# Side-chain swaps in a minibinder against a DUF4426 domain-containing protein

The target was a DUF4426 domain-containing protein from Alphaproteobacteria.

Target sequence: MLIRFSAFTLVAALATSPASLGFEPARADESPAYVVEVTDVSAMVGELAVLHATLRIRDGYRVLQGYNNRVIELSSFDDGVAFERRVVRGTIQEGGLDFAIGVRATKPGRHPINGYFRVGYIHDPDEFAMVSLRLIANVNGTE

Starting binder: QKEPEAEPDRPYRLKPPEGITLEEAIEQVEEILGKVKGSKERKAKIKKDLLELAMVMLRYNKEQ

Modelled complex:
């Protein structure tokens, strides 16, 4: 019986022993090919600051260097943020991409920003993919 | 003032059968676009990005 060990239980969330993968459905591994990390930024009103968004890619996947990897449609709902550019290209770095987004608070307080990542990658051997993800972050204008 | 339109958080995948032609790749792009929600303008931008992916894929397959 199961309790046995498992405990199990806990186990329910992911693939069990890898050796049994010979028959386990691939669906057990639904983790994304990538992880996005965004750090909010604080700066004096009127000062240019850089908000970094990083996309890290999982082993077995590779970012397509020949693809135009970007964040696009950068905007601020409350007009509290001015963007140096509304489209920002990603820079290849170990394990993924870095997007350095130039921002400037136009008034004091916390201002949400939005945009979309457009990133191309390959899953070996030959599966090509483009992902479109929402960017959500905040810019805090200080005085 | 504009709120960005919602987009799916799933990747758009192109399936590269060995020897895929440009026409077949374009057909895959059109099939994906048929499932994309949003304004005409948003769909056109996604189409451009998917066609760029298809061109990268076709180049990669040719270099193998």
């Amino acid at each position: 019986m199961l309790i046995r060990f498992s405990a199990f239980t806990l186990v329910a969330a992911l693939a069990t022993s890898p050796a049994s993968l010979g028959f386990e459905p691939a669906r057990a591994d639904e983790s994304p090919a990538y992880v996005v990390e965004v750090t909010d930024v604080s700066a004096m009103v009127g000062e240019l600051a850089v908000l970094h968004a990083t996309l890290r890619i999982r082993d077995g996947y590779r970012v397509l260097q020949g693809y135009n990897n970007r964040v696009i449609e950068l905007s601020s709902f409350d007009d509290g943020v001015a963007f140096e550019r509304r489209v920002v290209r990603g820079t290849i770095q170990e394990g993924g991409l870095d997007f350095a987004i130039g921002v400037r608070a136009t008034k004091p307080g916390r201002h949400p920003i939005n945009g979309y990542f457009r990133v191309g990658y390959i899953h070996d051997p030959d599966e090509f993919a483009m992902v479109s993800l929402r960017l959500i972050a905040n810019v805090n204008g200080t005085e | 003032q504009k709120e960005p339109e919602a987009e799916p958080d799933r990747p758009y995948r192109l399936k590269p059968p060995e020897g895929i032609t440009l026409e077949e790749a374009i057909e895959q792009v059109e099939e994906i676009l048929g499932k994309v929600k949003g304004s005409k303008e948003r769909k056109a931008k996604i189409k451009k990005d998917l066609l760029e992916l298809a061109m990268v894929m076709l180049r990669y397959n040719k270099e193998q």

Every structure here was predicted, and every binding outcome was inferred from those models rather than measured.

## Round 1: Pro11Thr + Glu52Met + Leu53Trp

Pro11 sat in the binder's strand, and Glu52 and Leu53 in its second helix. None had assignable contacts, because the starting binder could not be placed reliably on the target. Predicted binding improved, and this became the working design.

Thr11 formed a backbone hydrogen bond with target Glu24, and Met52 leaned on target Tyr67. Trp53 settled among the target's Leu64, Tyr67, Phe128, Ala129 and Met130, hydrogen bonding to the Ala129 backbone. Removing proline may have helped strand pairing while the indole filled a hydrophobic hollow, but this round could not separate the effects.

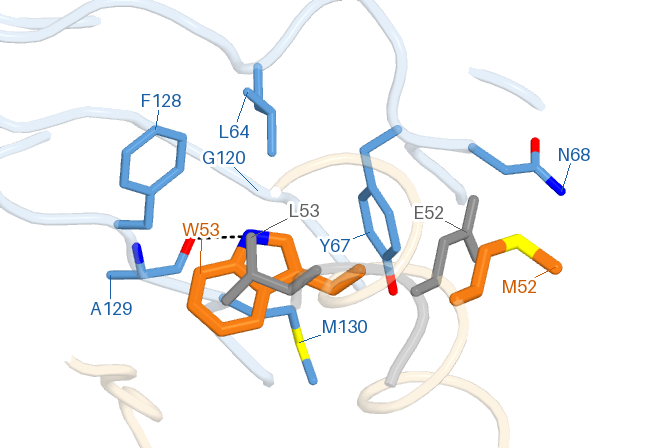
Leu53Trp and Glu52Met near target Leu64, Tyr67, Phe128 and Met130, with old side chains gray, new ones orange and target residues blue. Each close-up shows one of several predicted models, with close polar atoms joined by dashes; the text counts only contacts that most of the models share.

## Round 2: Glu7Gln + Pro8Gln + Met57Ile

In the binder's opening loop, Glu7 made a salt bridge to target Arg118 and hydrogen bonds to Tyr116 and Ser132, while Pro8 grazed that serine. Met57, in the second helix, touched target Phe128. The modelled interaction became much weaker, and the swaps were dropped.

No dependable pose remained. Neutralizing Glu7 was a plausible cause, though a looser loop or a β-branched residue in the helix could also have contributed.

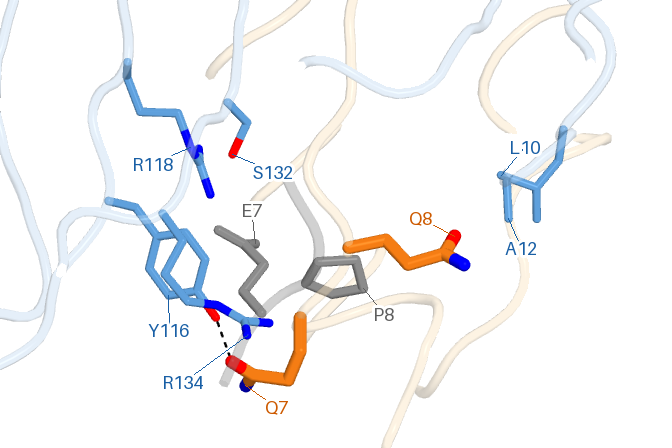
Glu7Gln and Pro8Gln with target Tyr116, Arg118 and Ser132.

## Round 3: Arg10Gln

Arg10, in the binder's strand, lay against target Phe23 and paired its backbone with target Ser132. Glutamine improved predicted binding greatly and was kept.

Gln10 made the same contacts, and binder Pro17 even left target Phe128, so the contacts did not explain the gain.

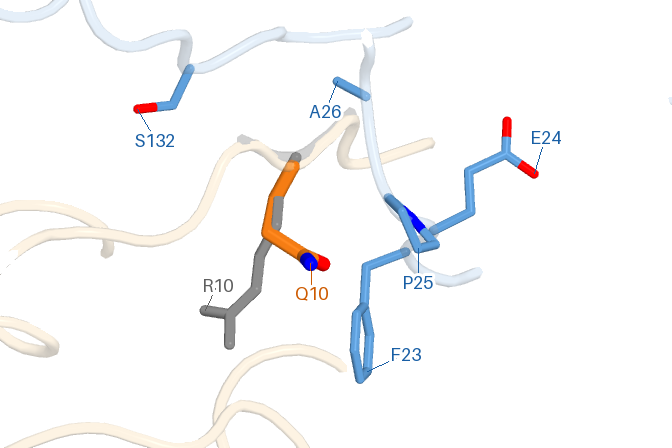
Arg10Gln beside target Phe23, Glu24 and Ser132.

## Round 4: Pro16Leu

Just beyond the binder's strand, Pro16 rested on target Asp126 and Phe128. Predicted binding fell sharply, so proline stayed.

Leu16 still touched Phe128 and added a backbone hydrogen bond to Asp126. Farther away, a few contacts appeared, but binder Ile32 left target Leu21 and binder Arg42 lost its salt bridge to target Glu73. Proline's ring may have held the loop in a shape that suited the wider interface.

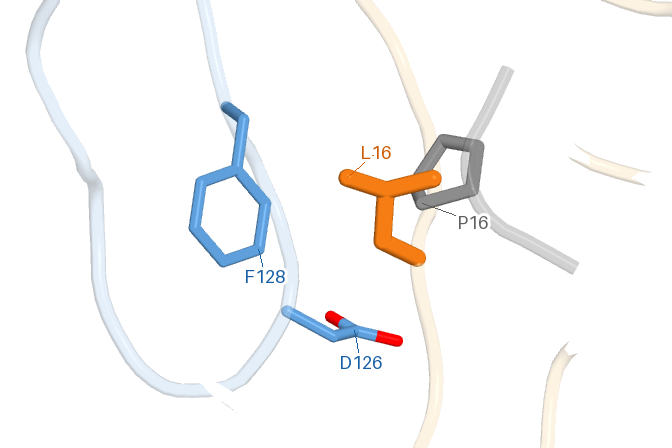
Pro16Leu next to target Asp126 and Phe128.

## Round 5: Lys35Leu

From the binder's first helix, Lys35 lay against target Phe23. The swap greatly weakened the modelled interaction and was discarded.

The binder no longer had a reliable placement. Leucine might seem a natural partner for phenylalanine, but lysine perhaps fitted better by laying its long, flexible chain along the ring with its charge in solvent.

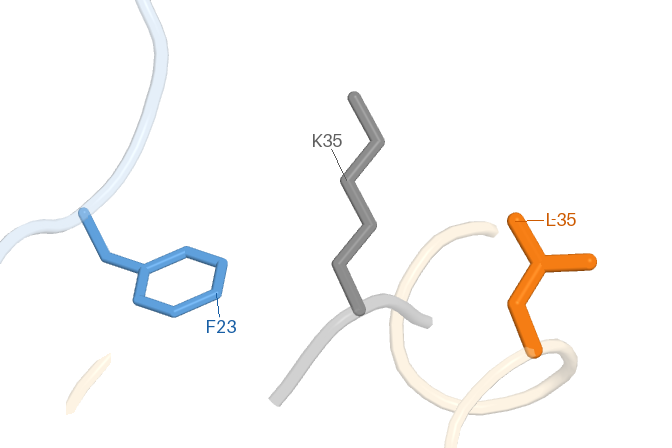
Lys35Leu near target Phe23, with the variant superimposed on the earlier pose.

## Round 6: Glu7Leu + Asp9Ile + Gln10Ile

Binder Glu7 engaged target Tyr116, Arg118 and Ser132. Asp9 hydrogen bonded to the backbones of target Ala26 and Arg134 and touched Leu133, while Gln10 met target Phe23 and Ser132. Predicted binding was heavily reduced, and the working design stood.

The model could not place this variant with confidence. Hydrophobic side chains cannot replace salt bridges or side-chain hydrogen bonds, which probably mattered here, although no single swap could be blamed.

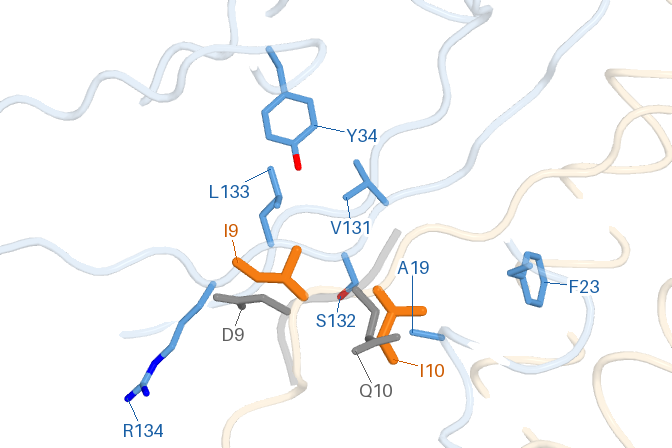
Asp9Ile and Gln10Ile with target Phe23, Ser132, Leu133 and Arg134.

## Round 7: Ala6Ile + Arg13Lys

Ala6, in the opening loop, only brushed target Tyr116. Arg13, in the strand, paired with the backbone of target Gly22, formed a salt bridge to Glu24 and touched Glu127. The modelled interaction grew stronger, and both swaps were carried forward.

Ile6 reached target Arg134, while Lys13 kept the backbone bond and bridged both glutamates. Binder Pro17 regained target Phe128, and binder Tyr60 came against target Asp124. Either the added packing or the fuller charge pairing could have been responsible.

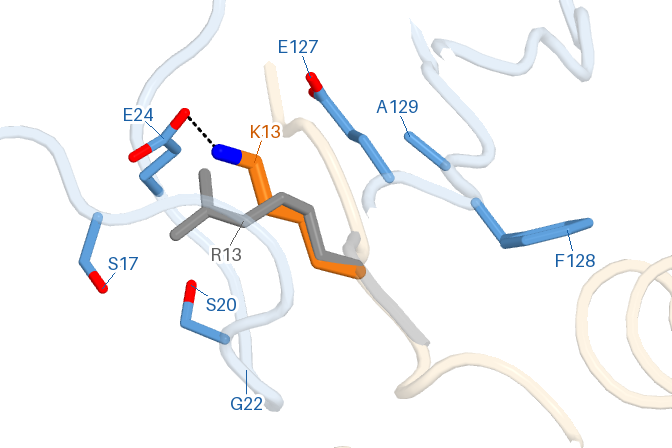
Arg13Lys among target Gly22, Glu24 and Glu127.

## Round 8: Leu22Arg

Leu22, in the binder's first helix, had no persistent contact with the target. Predicted binding improved, and Arg22 joined the working design.

Arginine found no lasting partner on the target either, and binder Tyr60 lost its packing against target Asp124. The contacts offered no explanation, though a charged residue may have suited that part of the binder's own fold.

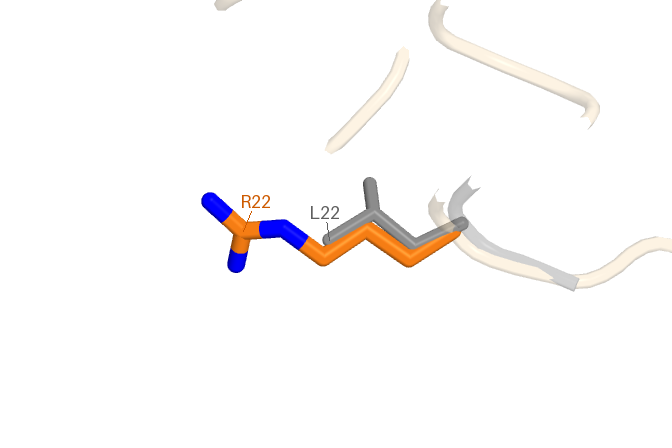
Leu22Arg, with no target residue near enough to show.

## Round 9: Trp53Leu

Binder Trp53 was now surrounded by target Leu64, Tyr67, Gly120, Tyr121, Ile122, Phe128, Ala129 and Met130. Restoring leucine reduced predicted binding, so tryptophan was retained.

Leu53 no longer reached Leu64 or the stretch from Gly120 to Ile122, and the hydrogen bond to Ala129 disappeared. This reversal isolated one swap from round 1 and suggested that the hollow favored the indole's breadth and its hydrogen bond donor.

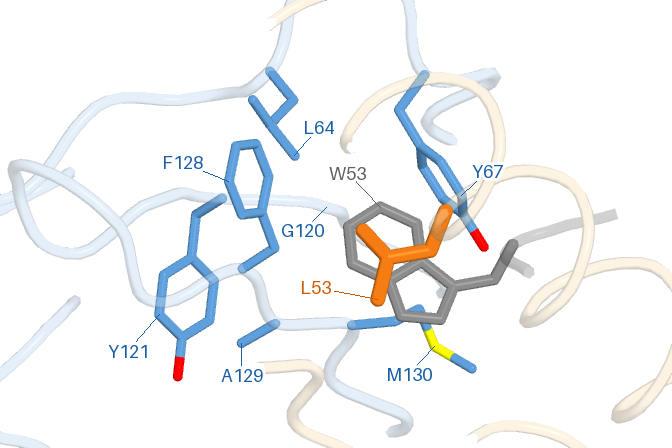
Trp53Leu amid target Leu64, Tyr67, Tyr121, Phe128 and Met130.

## Round 10: Ile46Pro

Ile46, in the binder's second helix, made only glancing contact with target Arg118. With proline there, the modelled interaction was far weaker, and the swap was rejected.

Pro46 had no stable target contact, and the pose moved. Binder Glu7 lost target Tyr116, and binder Ile6 slid from target Arg134 to Met130 and Ser132. Lacking an amide hydrogen, proline probably distorted the helix and so changed how the binder sat.

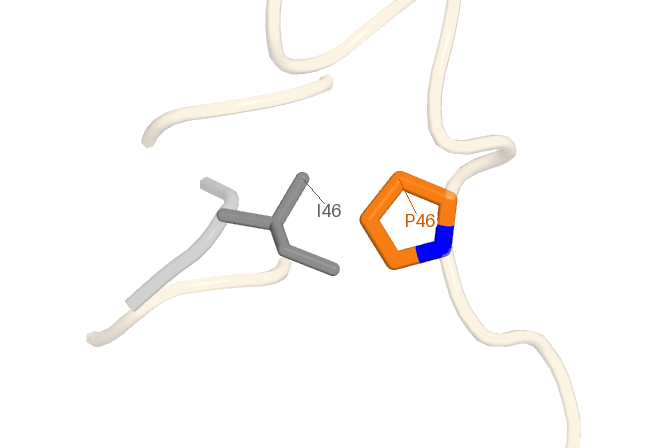
Ile46Pro, with the old binder superimposed on the new pose and no target residue close enough to draw.

## Round 11: Pro16Leu

In the current working design, Pro16 still lay against target Asp126 and Phe128. Leucine again caused a large drop in predicted binding and was not kept.

The backbone bond to Asp126 reappeared, but the binder's Lys15 and Pro17 lost target Leu21 and Phe128, respectively, and its Glu7 lost the hydrogen bond to target Ser132. Disturbance on both sides of the swap fitted a role for proline in shaping the loop.

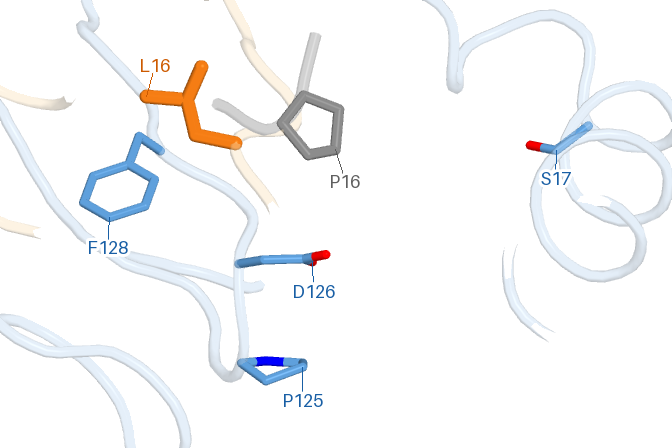
Pro16Leu beside target Pro125, Asp126 and Phe128.

## Round 12: Glu5Asp + Pro16Leu + Met52Glu

Binder Glu5, in the opening loop, skimmed target Tyr116, Pro16 contacted target Asp126 and Phe128, and Met52 lightly touched target Tyr67 and Asn68. The modelled interaction weakened greatly, and none of the swaps was adopted.

Asp5 and Glu52 remained marginal, the latter near target Tyr67 and Arg70. Leu16 held only Phe128, and binder Ile32 parted from target Leu21. Given its effect alone, Pro16Leu could have accounted for the loss.

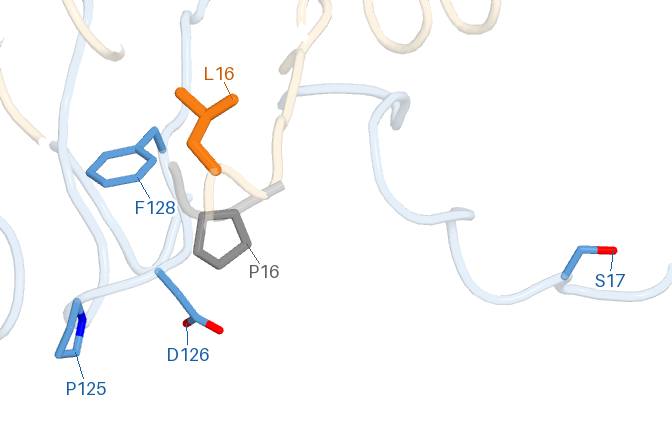
Pro16Leu with target Ser17, Pro125, Asp126 and Phe128.

## Round 13: Pro4Ile + Lys13Glu

Near the binder's amino terminus, Pro4 just reached target Phe77. Lys13 touched target Ser20, paired with Gly22 and bridged Glu24 and Glu127. Predicted binding dropped steeply, leaving the working design as it was.

No trustworthy pose emerged. Arginine and lysine had both been accommodated at position 13, so repulsion between the new glutamate and the target's acidic pair was the likeliest cause, though Pro4Ile was not tested alone.

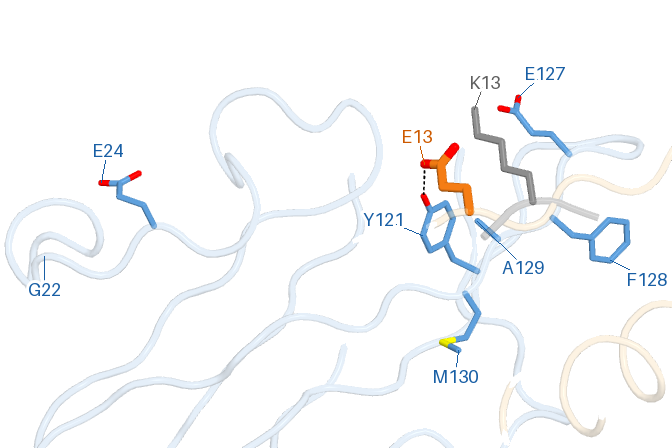
Lys13Glu with target Gly22, Glu24 and Glu127.

## Round 14: Pro16Leu + Ser39Thr

Binder Pro16 sat on target Asp126 and Phe128, whereas Ser39, in the loop between the helices, had no regular target partner. The pair made the modelled interaction much weaker and was set aside.

Thr39 stayed uninvolved. Leu16 bonded to the Asp126 backbone, and binder Lys15 traded target Leu21 for a salt bridge to Asp126. The other losses of round 11 recurred, again pointing to the proline swap.

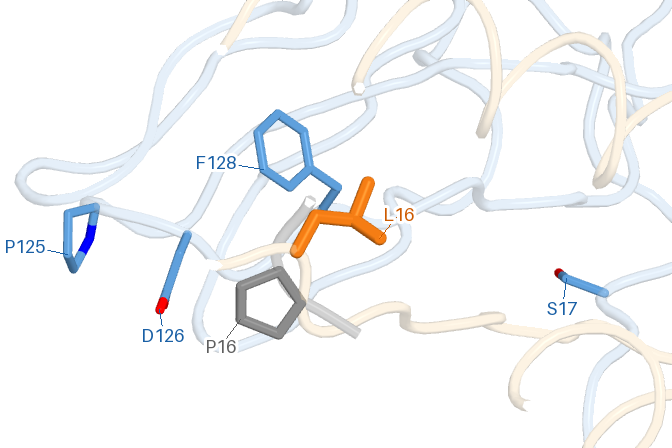
Pro16Leu near target Pro125, Asp126 and Phe128.

## Round 15: Glu3Ser + Pro16Leu + Trp53Leu

Glu3, in the binder's opening loop, made no sustained target contact. Pro16 touched target Asp126 and Phe128, and Trp53 filled the hydrophobic hollow. Predicted binding was reduced, and the swaps were dropped.

Ser3 remained free, Leu16 bonded to the Asp126 backbone, and binder Lys15 again turned toward that aspartate. Leu53 kept only target Tyr67, Phe128, Ala129 and Met130. An altered loop and an underfilled hollow probably both contributed.

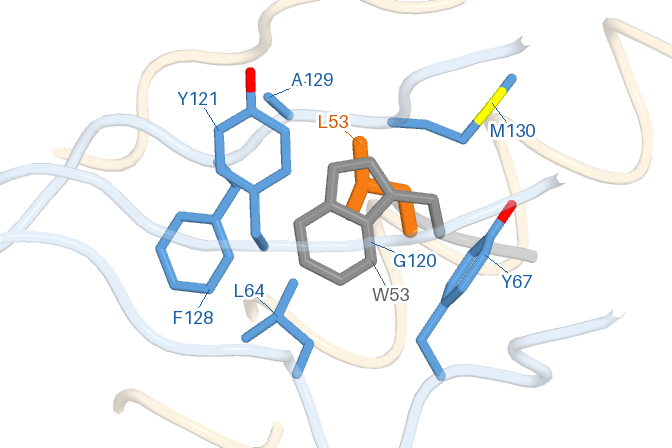
Trp53Leu among target Leu64, Tyr67, Phe128 and Met130.

## Round 16: Pro16Leu + Trp53Leu

Binder Pro16 and Trp53 both contacted target Phe128, one from the loop and one from the hollow. The modelled interaction got weaker, so both residues stayed.

Leu16 touched target Asp126 and Phe128 and made its backbone bond, while Leu53 again lacked tryptophan's reach. Binder Met52 settled against target Tyr67 and Asn68, but binder Arg42 lost target Glu73. As in round 15, the penalty was smaller than for Pro16Leu alone, a non-additive result that the contacts did not clearly explain.

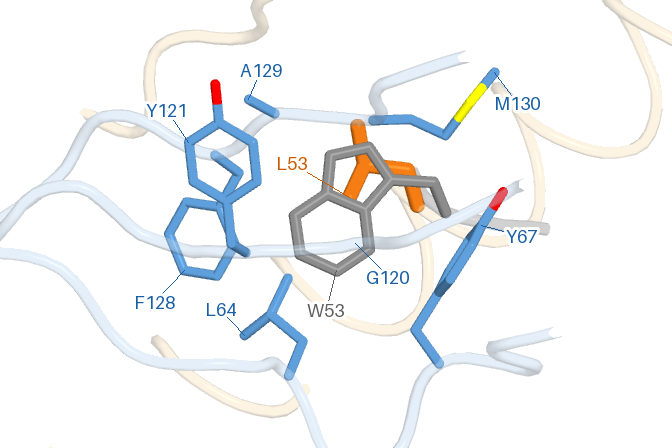
Trp53Leu with target Tyr67, Gly120, Phe128 and Ala129.

## What the predictions favored

The best design was the one from round 8, carrying Ala6Ile + Arg10Gln + Pro11Thr + Arg13Lys + Leu22Arg + Glu52Met + Leu53Trp. Its interface was confidently modelled, and its predicted binding was greatly improved over the start.

Final binder: QKEPEIEPDQTYKLKPPEGITREEAIEQVEEILGKVKGSKERKAKIKKDLLMWAMVMLRYNKEQ

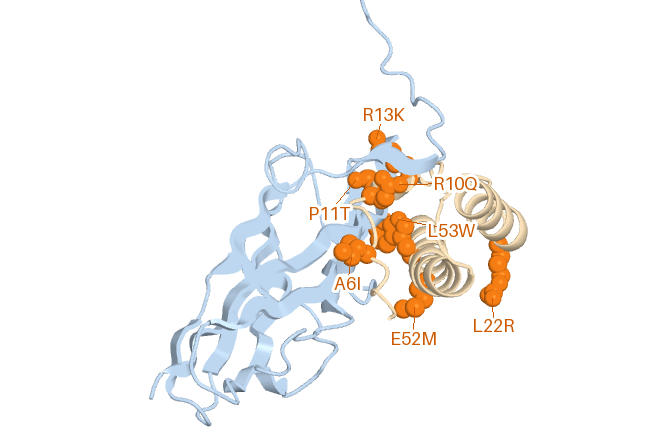
The final complex, with the target pale blue, the binder pale orange and side chains that differ from the start as orange spheres.

The predictions favored a binder whose residues 9 to 14 paired through their backbone with two target segments, Gly22 to Ala26 and Phe128 to Ser132. Along that stretch, glutamine outperformed arginine at 10, threonine fitted at 11, and a positive side chain at 13 complemented target Glu24 and Glu127. Binder Glu7 and Asp9 supplied polar links to target Arg118 and the Arg134 backbone.

On the helices, the models preferred tryptophan at 53 in the hollow around target Tyr67, Phe128 and Met130, and lysine at 35 against target Phe23. Arginine at 22 helped without steady contact. Binder Asp49 bridged target Arg70 and Arg118, binder Arg42 and Lys45 met target Glu73, and binder Tyr12 and Tyr60 added aromatic packing, though none of these was varied.

The predictions argued against leucine at 16, 35 or 53 and proline at 46. Less directly, since those swaps came in groups, they also argued against an acid at 13 and against stripping charge and polarity from positions 7 and 9.